Fitting an antibody to a phage head-tail adaptor

A serine in a short loop between two strands was the landmark of this site on a phage head-tail adaptor. Beside it lay a helical surface of aromatic and charged side chains. The binder was an antibody Fv, with a heavy chain (HC) and a light chain (LC). No experiments stand behind the structures or binding outcomes here; all are predictions.

The target sequence: MDKSEIKLRREQALKHYNIWLEAEMAVATSQSYTIGSRSLTRANLSEIREQQKYWRKEIDRLDTIDNYKGRNRTYIAVPRDI

The starting design: VH: EVQLQQSGAELVRAGSSVKMSCKASGYTFTKYGMNWVKQRPGQGLEWIGYIEPENGDTKYNEKFKGKTTLTVDKSSSTAYMQLRSLTSEDSAVYFCARMGSFLDSPGFDYWGQGTTLTVSS VL: DISMTQGTSSLSARLGDRVTISCRASQDITGFLNWYQQKPDGTVSLLIYYANKLQSGVPSRFSGSGSGTDYSLTISTLEQEDIATYFCQQGLSSPVTFGGGTKLEIK

Co-folded model of the target and the binder:
């Protein structure tokens, strides 16, 4: 995987992660959050948290690959949920 | 295995209503939402709406509001779509399609075989 | 509404060819892009979700790529059973919308 592809995948992973953070914030205040045909509510909080976890791990994985290619290692300030 | 078995082809007169079914098997019916999709020849695919089987909540494409009613029967694991005030524009193949979970495969992961509707004048 | 454009409505290729089908969204869909295959008998199945994730049971010759507004489906080595129409779909915004389809034929 070349460096331009790593950067592209990382940017997309970060966008996904941020969408799932927005979803959690909405359901935590008793609102719903719509993605595609589906509306998420507080009943879906575990699924939302699993998606946040998945995309955080993907960002970390891509940062590890970039470091092995001799580039400066970049640790992004990903919002950390409690 | 997951299967969605749709009801048979329909030939109906313009102005009437029709109700078609989609019977699910091989999974917990109330755990996954159900989408409905219209396909006219040469016009591709259009999303009609979505129903949550657990509580019956629906979301419709605005284009199909007033035309369409989505329902479920949890005891028979069957989703239904009713179309009213039929015109020739409603002649199409109609699919039910299961909504995958965001943990697995968040597309329409399983489709019924389609129900052909022909509206005659 | 987000419109989805598949620039090619029909495509002919030979067995063993590498085939790429394109799809463009009218706005950024952040990788919420699915690909479906419709066989000549009308059967529809999910191939790719999240732009590049392979659905379980789908042959590894299928792959997806792209980001933002531009996406593609690639068949690395075309086989007879790949005769079908391929649809992209955005899964970000309601209403979900599909591309017009690309019919793949073997010449």
């Amino acid at each position: 995987m070349d460096k331009s592809e790593i950067k592209l995948r990382r940017e997309q992973a970060l966008k996904h992660y941020n969408i799932w953070l927005e979803a959690e914030m909405a359901v935590a205040t008793s609102q719903s959050y719509t993605i595609g045909s589906r509306s998420l509510t507080r009943a879906n909080l575990s699924e939302i948290r699993e998606q946040q976890k998945y995309w955080r791990k993907e960002i970390d994985r891509l940062d590890t690959i970039d470091n092995y290619k001799g580039r400066n290692r970049t640790y992004i300030a990903v919002p950390r949920d409690i | 295995e997951v299967q969605l078995q749709q009801s048979g082809a329909e030939l109906v007169r313009a102005g009437s209503s029709v109700k078609m079914s989609c019977k699910a098997s091989g999974y917990t019916f109330t755990k996954y939402g159900m989408n409905w999709v219209k396909q006219r020849p040469g016009q591709g695919l259009e999303w009609i709406g979505y129903i949550e089987p657990e509580n019956g909540d629906t979301k419709y494409n605005e284009k199909f509001k007033g035309k369409t009613t989505l329902t479920v029967d949890k005891s028979s694991s069957t989703a239904y779509m009713q179309l009213r005030s039929l015109t020739s524009e409603d002649s199409a193949v109609y699919f039910c399609a299961r909504m995958g979970s965001f943990l697995d495969s968040p597309g329409f992961d399983y489709w019924g075989q389609g129900t052909t509707l022909t509206v005659s004048s | 509404d987000i419109s989805m454009t598949q620039g090619t409505s029909s495509l002919s290729a030979r067995l063993g060819d590498r085939v790429t089908i394109s799809c463009r969204a009218s706005q950024d869909i952040t990788g919420f892009l699915n690909w479906y295959q419709q066989k000549p008998d009308g059967t529809v199945s999910l191939l790719i979700y999240y732009a590049n994730k392979l659905q379980s049971g789908v042959p590894s010759r299928f792959s997806g790529s792209g980001s933002g507004t531009d996406y593609s489906l690639t068949i690395s080595t075309l086989e007879q059973e790949d005769i079908a129409t391929y649809f992209c779909q955005q899964g970000l915004s309601s209403p979900v919308t599909f591309g017009g389809g690309t019919k793949l034929e073997i010449k």

Numbering is sequential along each chain, rather than by an antibody scheme, and residues without an HC or LC label belong to the target. At each step, a script made one or more swaps in the reference, the best design so far.

The first step combined HC Gly100Tyr, LC Asp28Gly and LC Phe32Trp; predicted affinity decreased relative to the reference. HC Gly100 had grazed Arg38, LC Asp28 had formed a salt bridge with Lys15, and LC Phe32 had rested against His16, Ile19 and Ile35. The variant could not be placed reliably, so added bulk and lost charge were only possible causes.

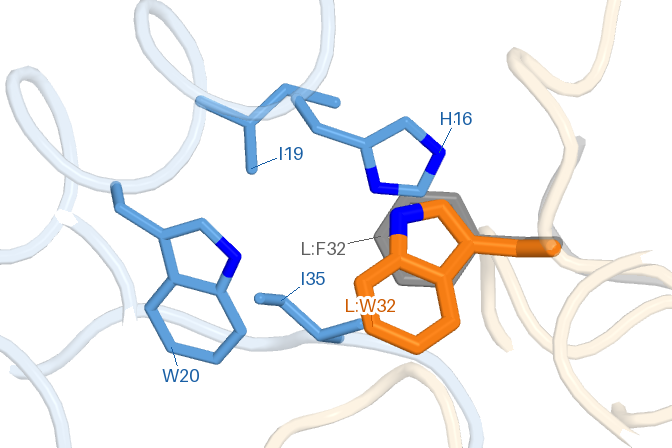
LC Phe32Trp overlaid on the earlier pose near His16, Ile19 and Ile35, with the old side chain gray, the new one orange and target residues blue. These views use one predicted model apiece and draw its polar contacts as dashes; the text counts only contacts that most of the models share.

Next came LC Ala51Leu versus the reference: the variant was predicted to bind more weakly. The alanine had only brushed Gln12. No dependable pose emerged, but leucine may have needed more room than this spot offered.

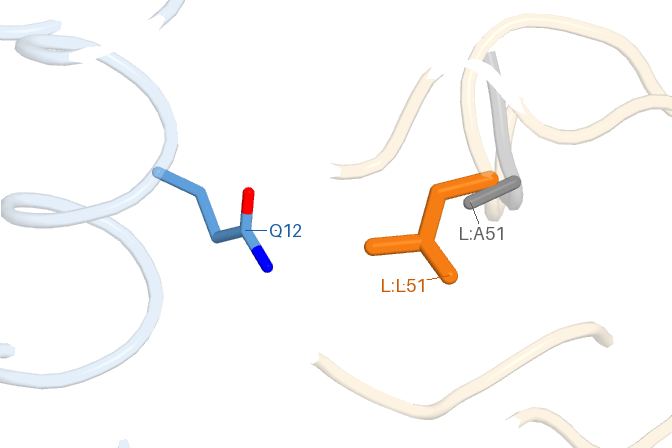
LC Ala51Leu beside target Gln12.

By the model's reckoning, the variant with HC Tyr50Phe, LC Gly91Arg and LC Leu92Ala was a weaker binder than the reference. All three positions had met the target loop, HC Tyr50 against Ser37 and the two LC residues through backbone hydrogen bonds to Gly36. With the new arrangement uncertain, no single swap could be blamed.

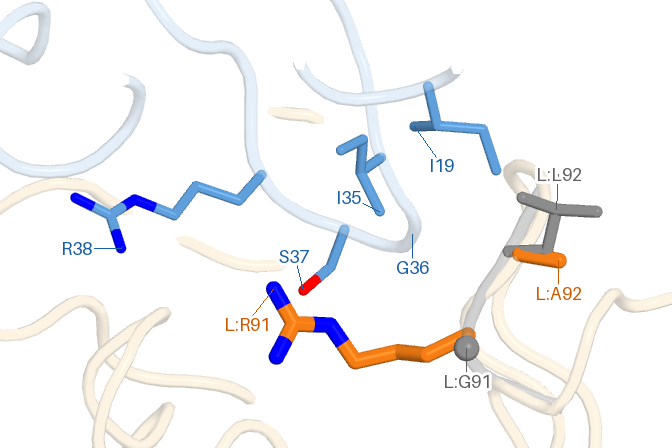
LC Gly91Arg and Leu92Ala overlaid on the earlier pose around Gly36 and Ser37.

With HC Tyr50Phe, HC Phe102Val and LC Gly91Thr, computed affinity fell below the reference. HC Phe102, in the third HC binding loop, had nestled among Trp20, Ile35, Arg38, Leu40, Glu47 and Gln51. Valine would probably fill less of that space, though the swap was not isolated and the pose was unresolved.

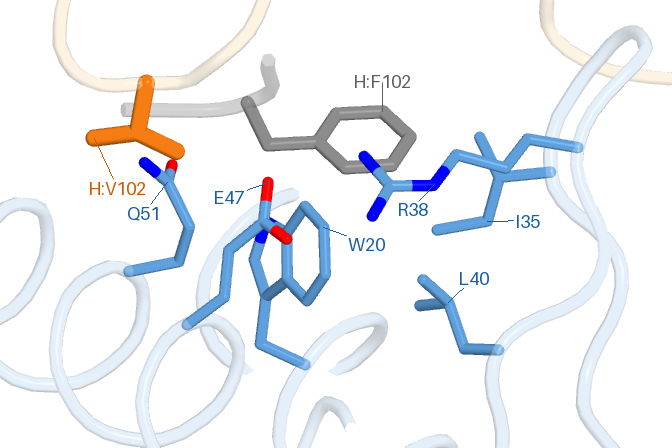
HC Phe102Val overlaid on the earlier pose among Trp20, Ile35, Arg38 and Gln51.

Set against the reference, LC Gly91Arg with LC Leu92Gly was predicted to bind more weakly. Without a trustworthy pose, the fate of their backbone bonds to Gly36 was unknown. Both variants carrying LC Arg91 had lost, suggesting that a long, positive side chain suited this loop poorly, perhaps because Arg38 lay nearby.

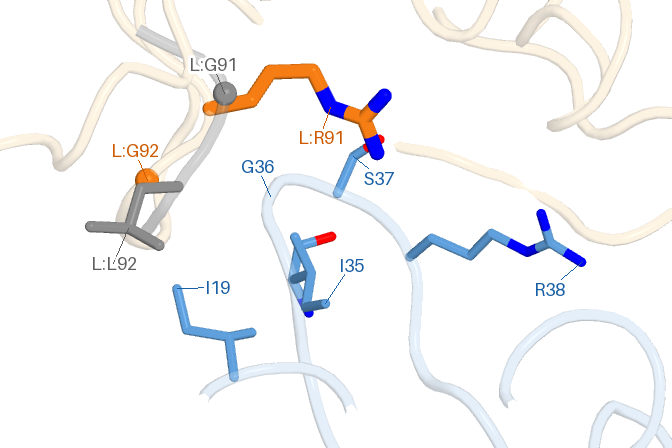
LC Gly91Arg and Leu92Gly overlaid on the earlier pose near Gly36, Ser37 and Arg38.

The model judged LC Asn52Tyr with LC Ser93Ala a stronger binder than the reference. Where the asparagine had scarcely reached Gln12, tyrosine lay against Arg9 and hydrogen-bonded to Glu58, putting both ring and hydroxyl to use. LC position 93 only skimmed Gly36 before and after, making tyrosine the likelier, though unproven, contributor. Both swaps were kept.

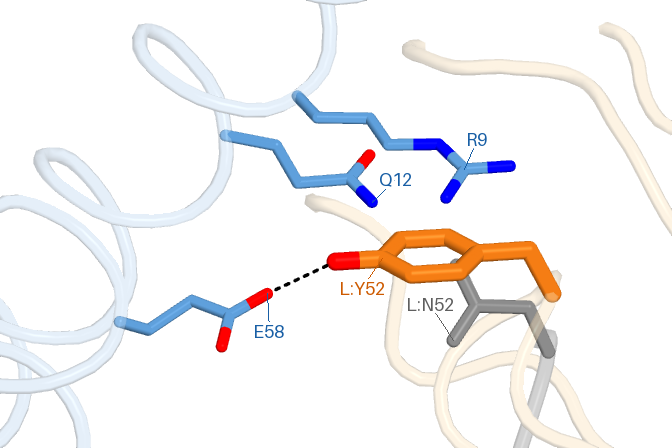
LC Asn52Tyr with target Arg9, Gln12 and Glu58.

The next variant carried HC Leu103Gly, LC Gly91Asp and LC Leu92Gly; predicted affinity rose above the reference. HC position 103 gave up its packing against Glu50, while both LC positions kept their backbone bonds to Gly36. Arg38 lost contact with HC Tyr50 but gained hydrogen bonds to the backbones of HC Gly100 and HC Pro106, and LC Ser65 bonded to Glu5. Removing two leucines may have let the loops settle differently. All three swaps were carried forward.

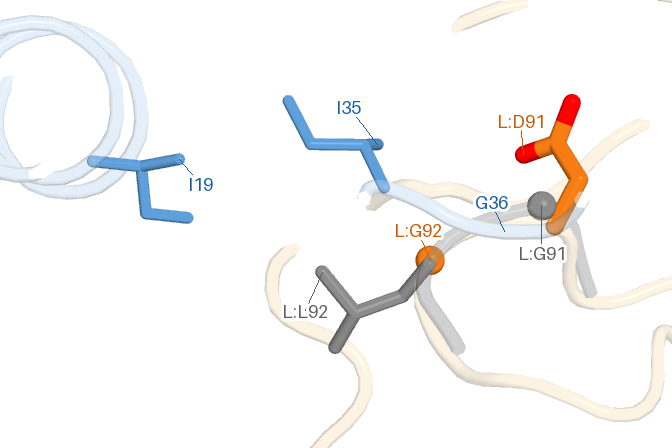
LC Gly91Asp and Leu92Gly near Ile19, Ile35 and Gly36.

Then came HC Met99Gln with LC Phe32Ala versus the reference: modelled binding was weaker. Glutamine preserved methionine's contact with Arg38 and added a hydrogen bond to Ser37, but alanine surrendered nearly all the ring's packing against His16, Ile19 and Ile35. The hydrogen bonds gained in the previous step also vanished. One new polar contact apparently could not cover those losses.

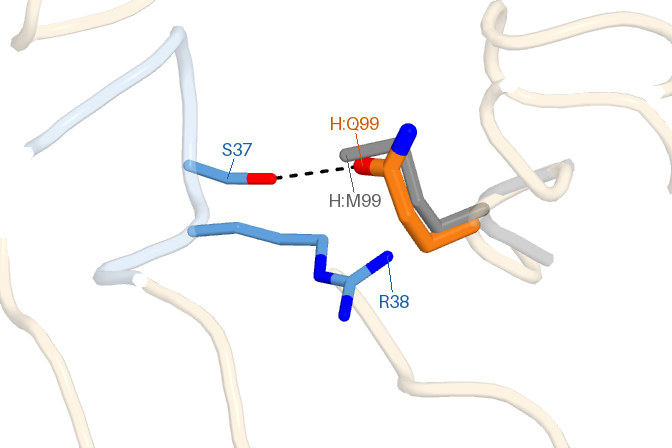
HC Met99Gln beside Ser37 and Arg38.

By the model's reckoning, HC Asn35Gly made a far stronger binder than the reference. This asparagine in the first HC binding loop had originally hydrogen-bonded to Ser37, but by now hardly met it. Glycine made no lasting contact itself, yet HC Tyr50 and LC Asp91 both gained hydrogen bonds to the Ser37 backbone, and LC Asp91 closed against Gly36. The freed space may have seated the target loop better, outweighing the loss of the LC Asp28 salt bridge to Lys15 and of backbone bonds to Gln51 and Gly36. This became the reference.

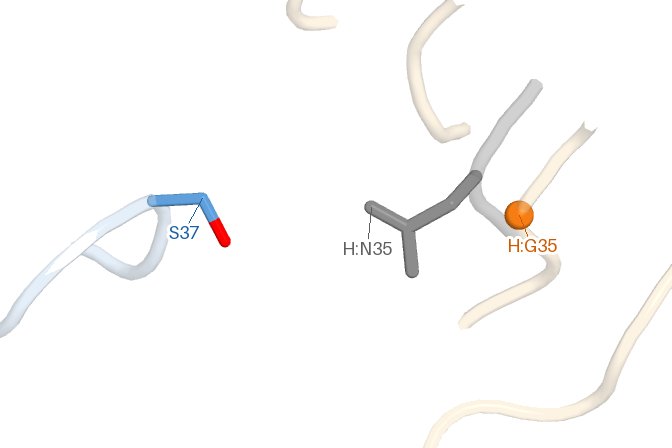
HC Asn35Gly beside target Ser37.

With LC Lys53Asn, predicted affinity dropped relative to the reference. The lysine had paired with Glu58, despite sitting near the positive Arg61, whereas the shorter, neutral asparagine merely grazed Tyr54. LC Ser65 also lost its bond to Glu5. LC Asp28 regained its salt bridge with Lys15, apparently too little compensation.

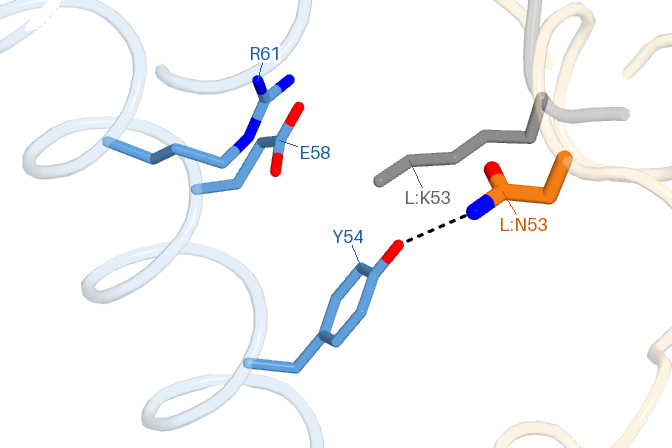
LC Lys53Asn with Tyr54, Glu58 and Arg61.

Compared with the reference, the variant with HC Tyr50Arg, HC Met99Tyr and LC Asp91Met was predicted to bind far more weakly. HC Tyr50 and LC Asp91 had hydrogen-bonded to Ser37, while HC Met99 had leaned on Arg38. No reliable pose remained, plausibly because three supports of that stretch changed at once.

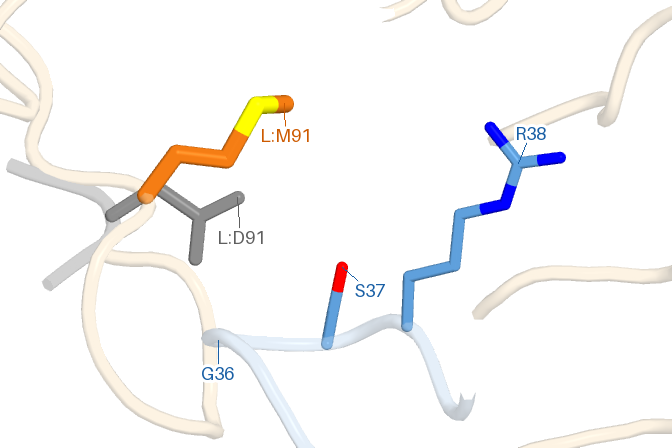
LC Asp91Met near Gly36, Ser37 and Arg38.

The model rated LC Ala51Met a weaker binder than the reference. Methionine pressed against Gln12, which alanine had hardly reached, and contacts appeared elsewhere with Gln51 and Tyr54. However, LC Gly31 lost its backbone bond to Gln12, and LC Thr30 its packing against Lys15. As with leucine, extra bulk here may have disturbed the surrounding fit.

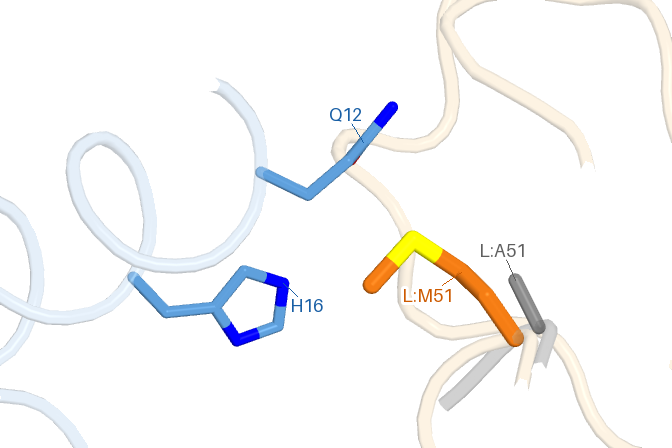
LC Ala51Met beside Gln12 and His16.

For LC Tyr50Asn, computed affinity fell far below the reference. The tyrosine, in the second LC binding loop, had lain against His16 and Trp55. The variant's placement was uncertain, but a small amide would be a poor substitute for a broad ring against those aromatic side chains.

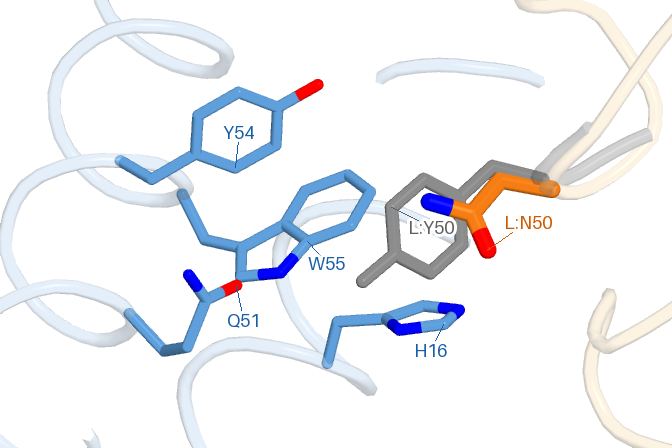
LC Tyr50Asn overlaid on the earlier pose near His16, Tyr54 and Trp55.

Next, HC Phe102Asp, LC Lys53Phe and LC Ser94Lys faced the reference together: predicted binding was far weaker. The swaps put a charge where a ring had met Trp20 and Ile35, removed the salt bridge partner of Glu58, and lengthened a residue that had skimmed Gly36 and Ser37. Any could have hurt, and there was no convincing pose to distinguish them.

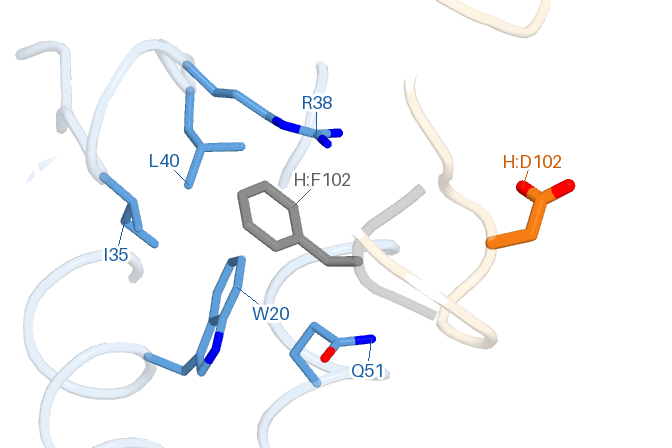
HC Phe102Asp overlaid on the earlier pose among Trp20, Ile35, Arg38 and Gln51.

In the model's estimate, LC Gly92Tyr was a far weaker binder than the reference. Tyrosine restored a backbone bond to Gly36, which glycine had by then only brushed, and LC Val96 gained contact with the target loop. But LC Asp91 lost its packing against Gly36 and Ser37, along with one hydrogen bond to Ser37. The large ring seemed to cost its neighbour a more valuable grip.

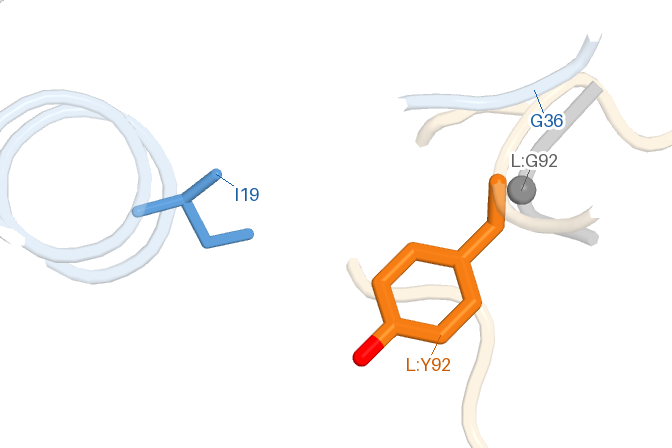
LC Gly92Tyr near Ile19 and Gly36.

The best design overall came from the ninth step and was predicted to bind far more strongly than the start, with a confidently modelled interface. It carried HC Asn35Gly and Leu103Gly, plus LC Asn52Tyr, Gly91Asp, Leu92Gly and Ser93Ala.

Its sequence: VH: EVQLQQSGAELVRAGSSVKMSCKASGYTFTKYGMGWVKQRPGQGLEWIGYIEPENGDTKYNEKFKGKTTLTVDKSSSTAYMQLRSLTSEDSAVYFCARMGSFGDSPGFDYWGQGTTLTVSS VL: DISMTQGTSSLSARLGDRVTISCRASQDITGFLNWYQQKPDGTVSLLIYYAYKLQSGVPSRFSGSGSGTDYSLTISTLEQEDIATYFCQQDGASPVTFGGGTKLEIK

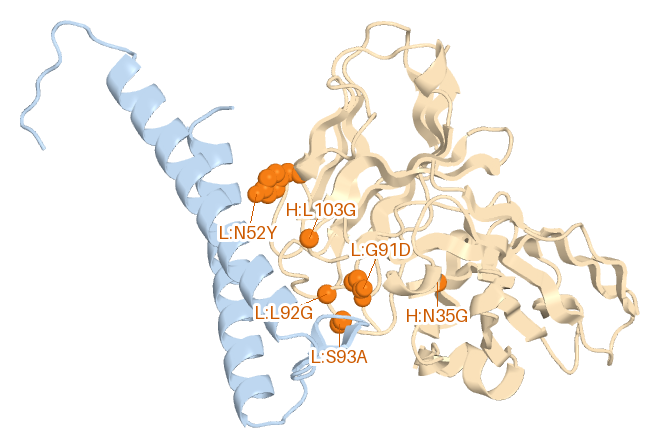
The whole final complex, with the target pale blue, the binder pale orange and side chains that differ from the start as orange spheres.

For this target, the predictions favored giving the Ser37 loop room and hydrogen-bond partners: glycine at HC 35 and LC 92, tyrosine at HC 50 and aspartate at LC 91, with HC backbone groups holding Arg38. Across the helices and Ile35, they favored aromatic rings, most clearly LC Tyr50 against His16 and Trp55. HC Phe102, LC Phe32 and LC Tyr52 fitted the same pattern, though they were only changed alongside other swaps. They also favored a positive LC Lys53 opposite Glu58. The changes to avoid were extra bulk at LC 51, a large ring at LC 92, shrinking the interface aromatics and, less certainly, arginine at LC 91.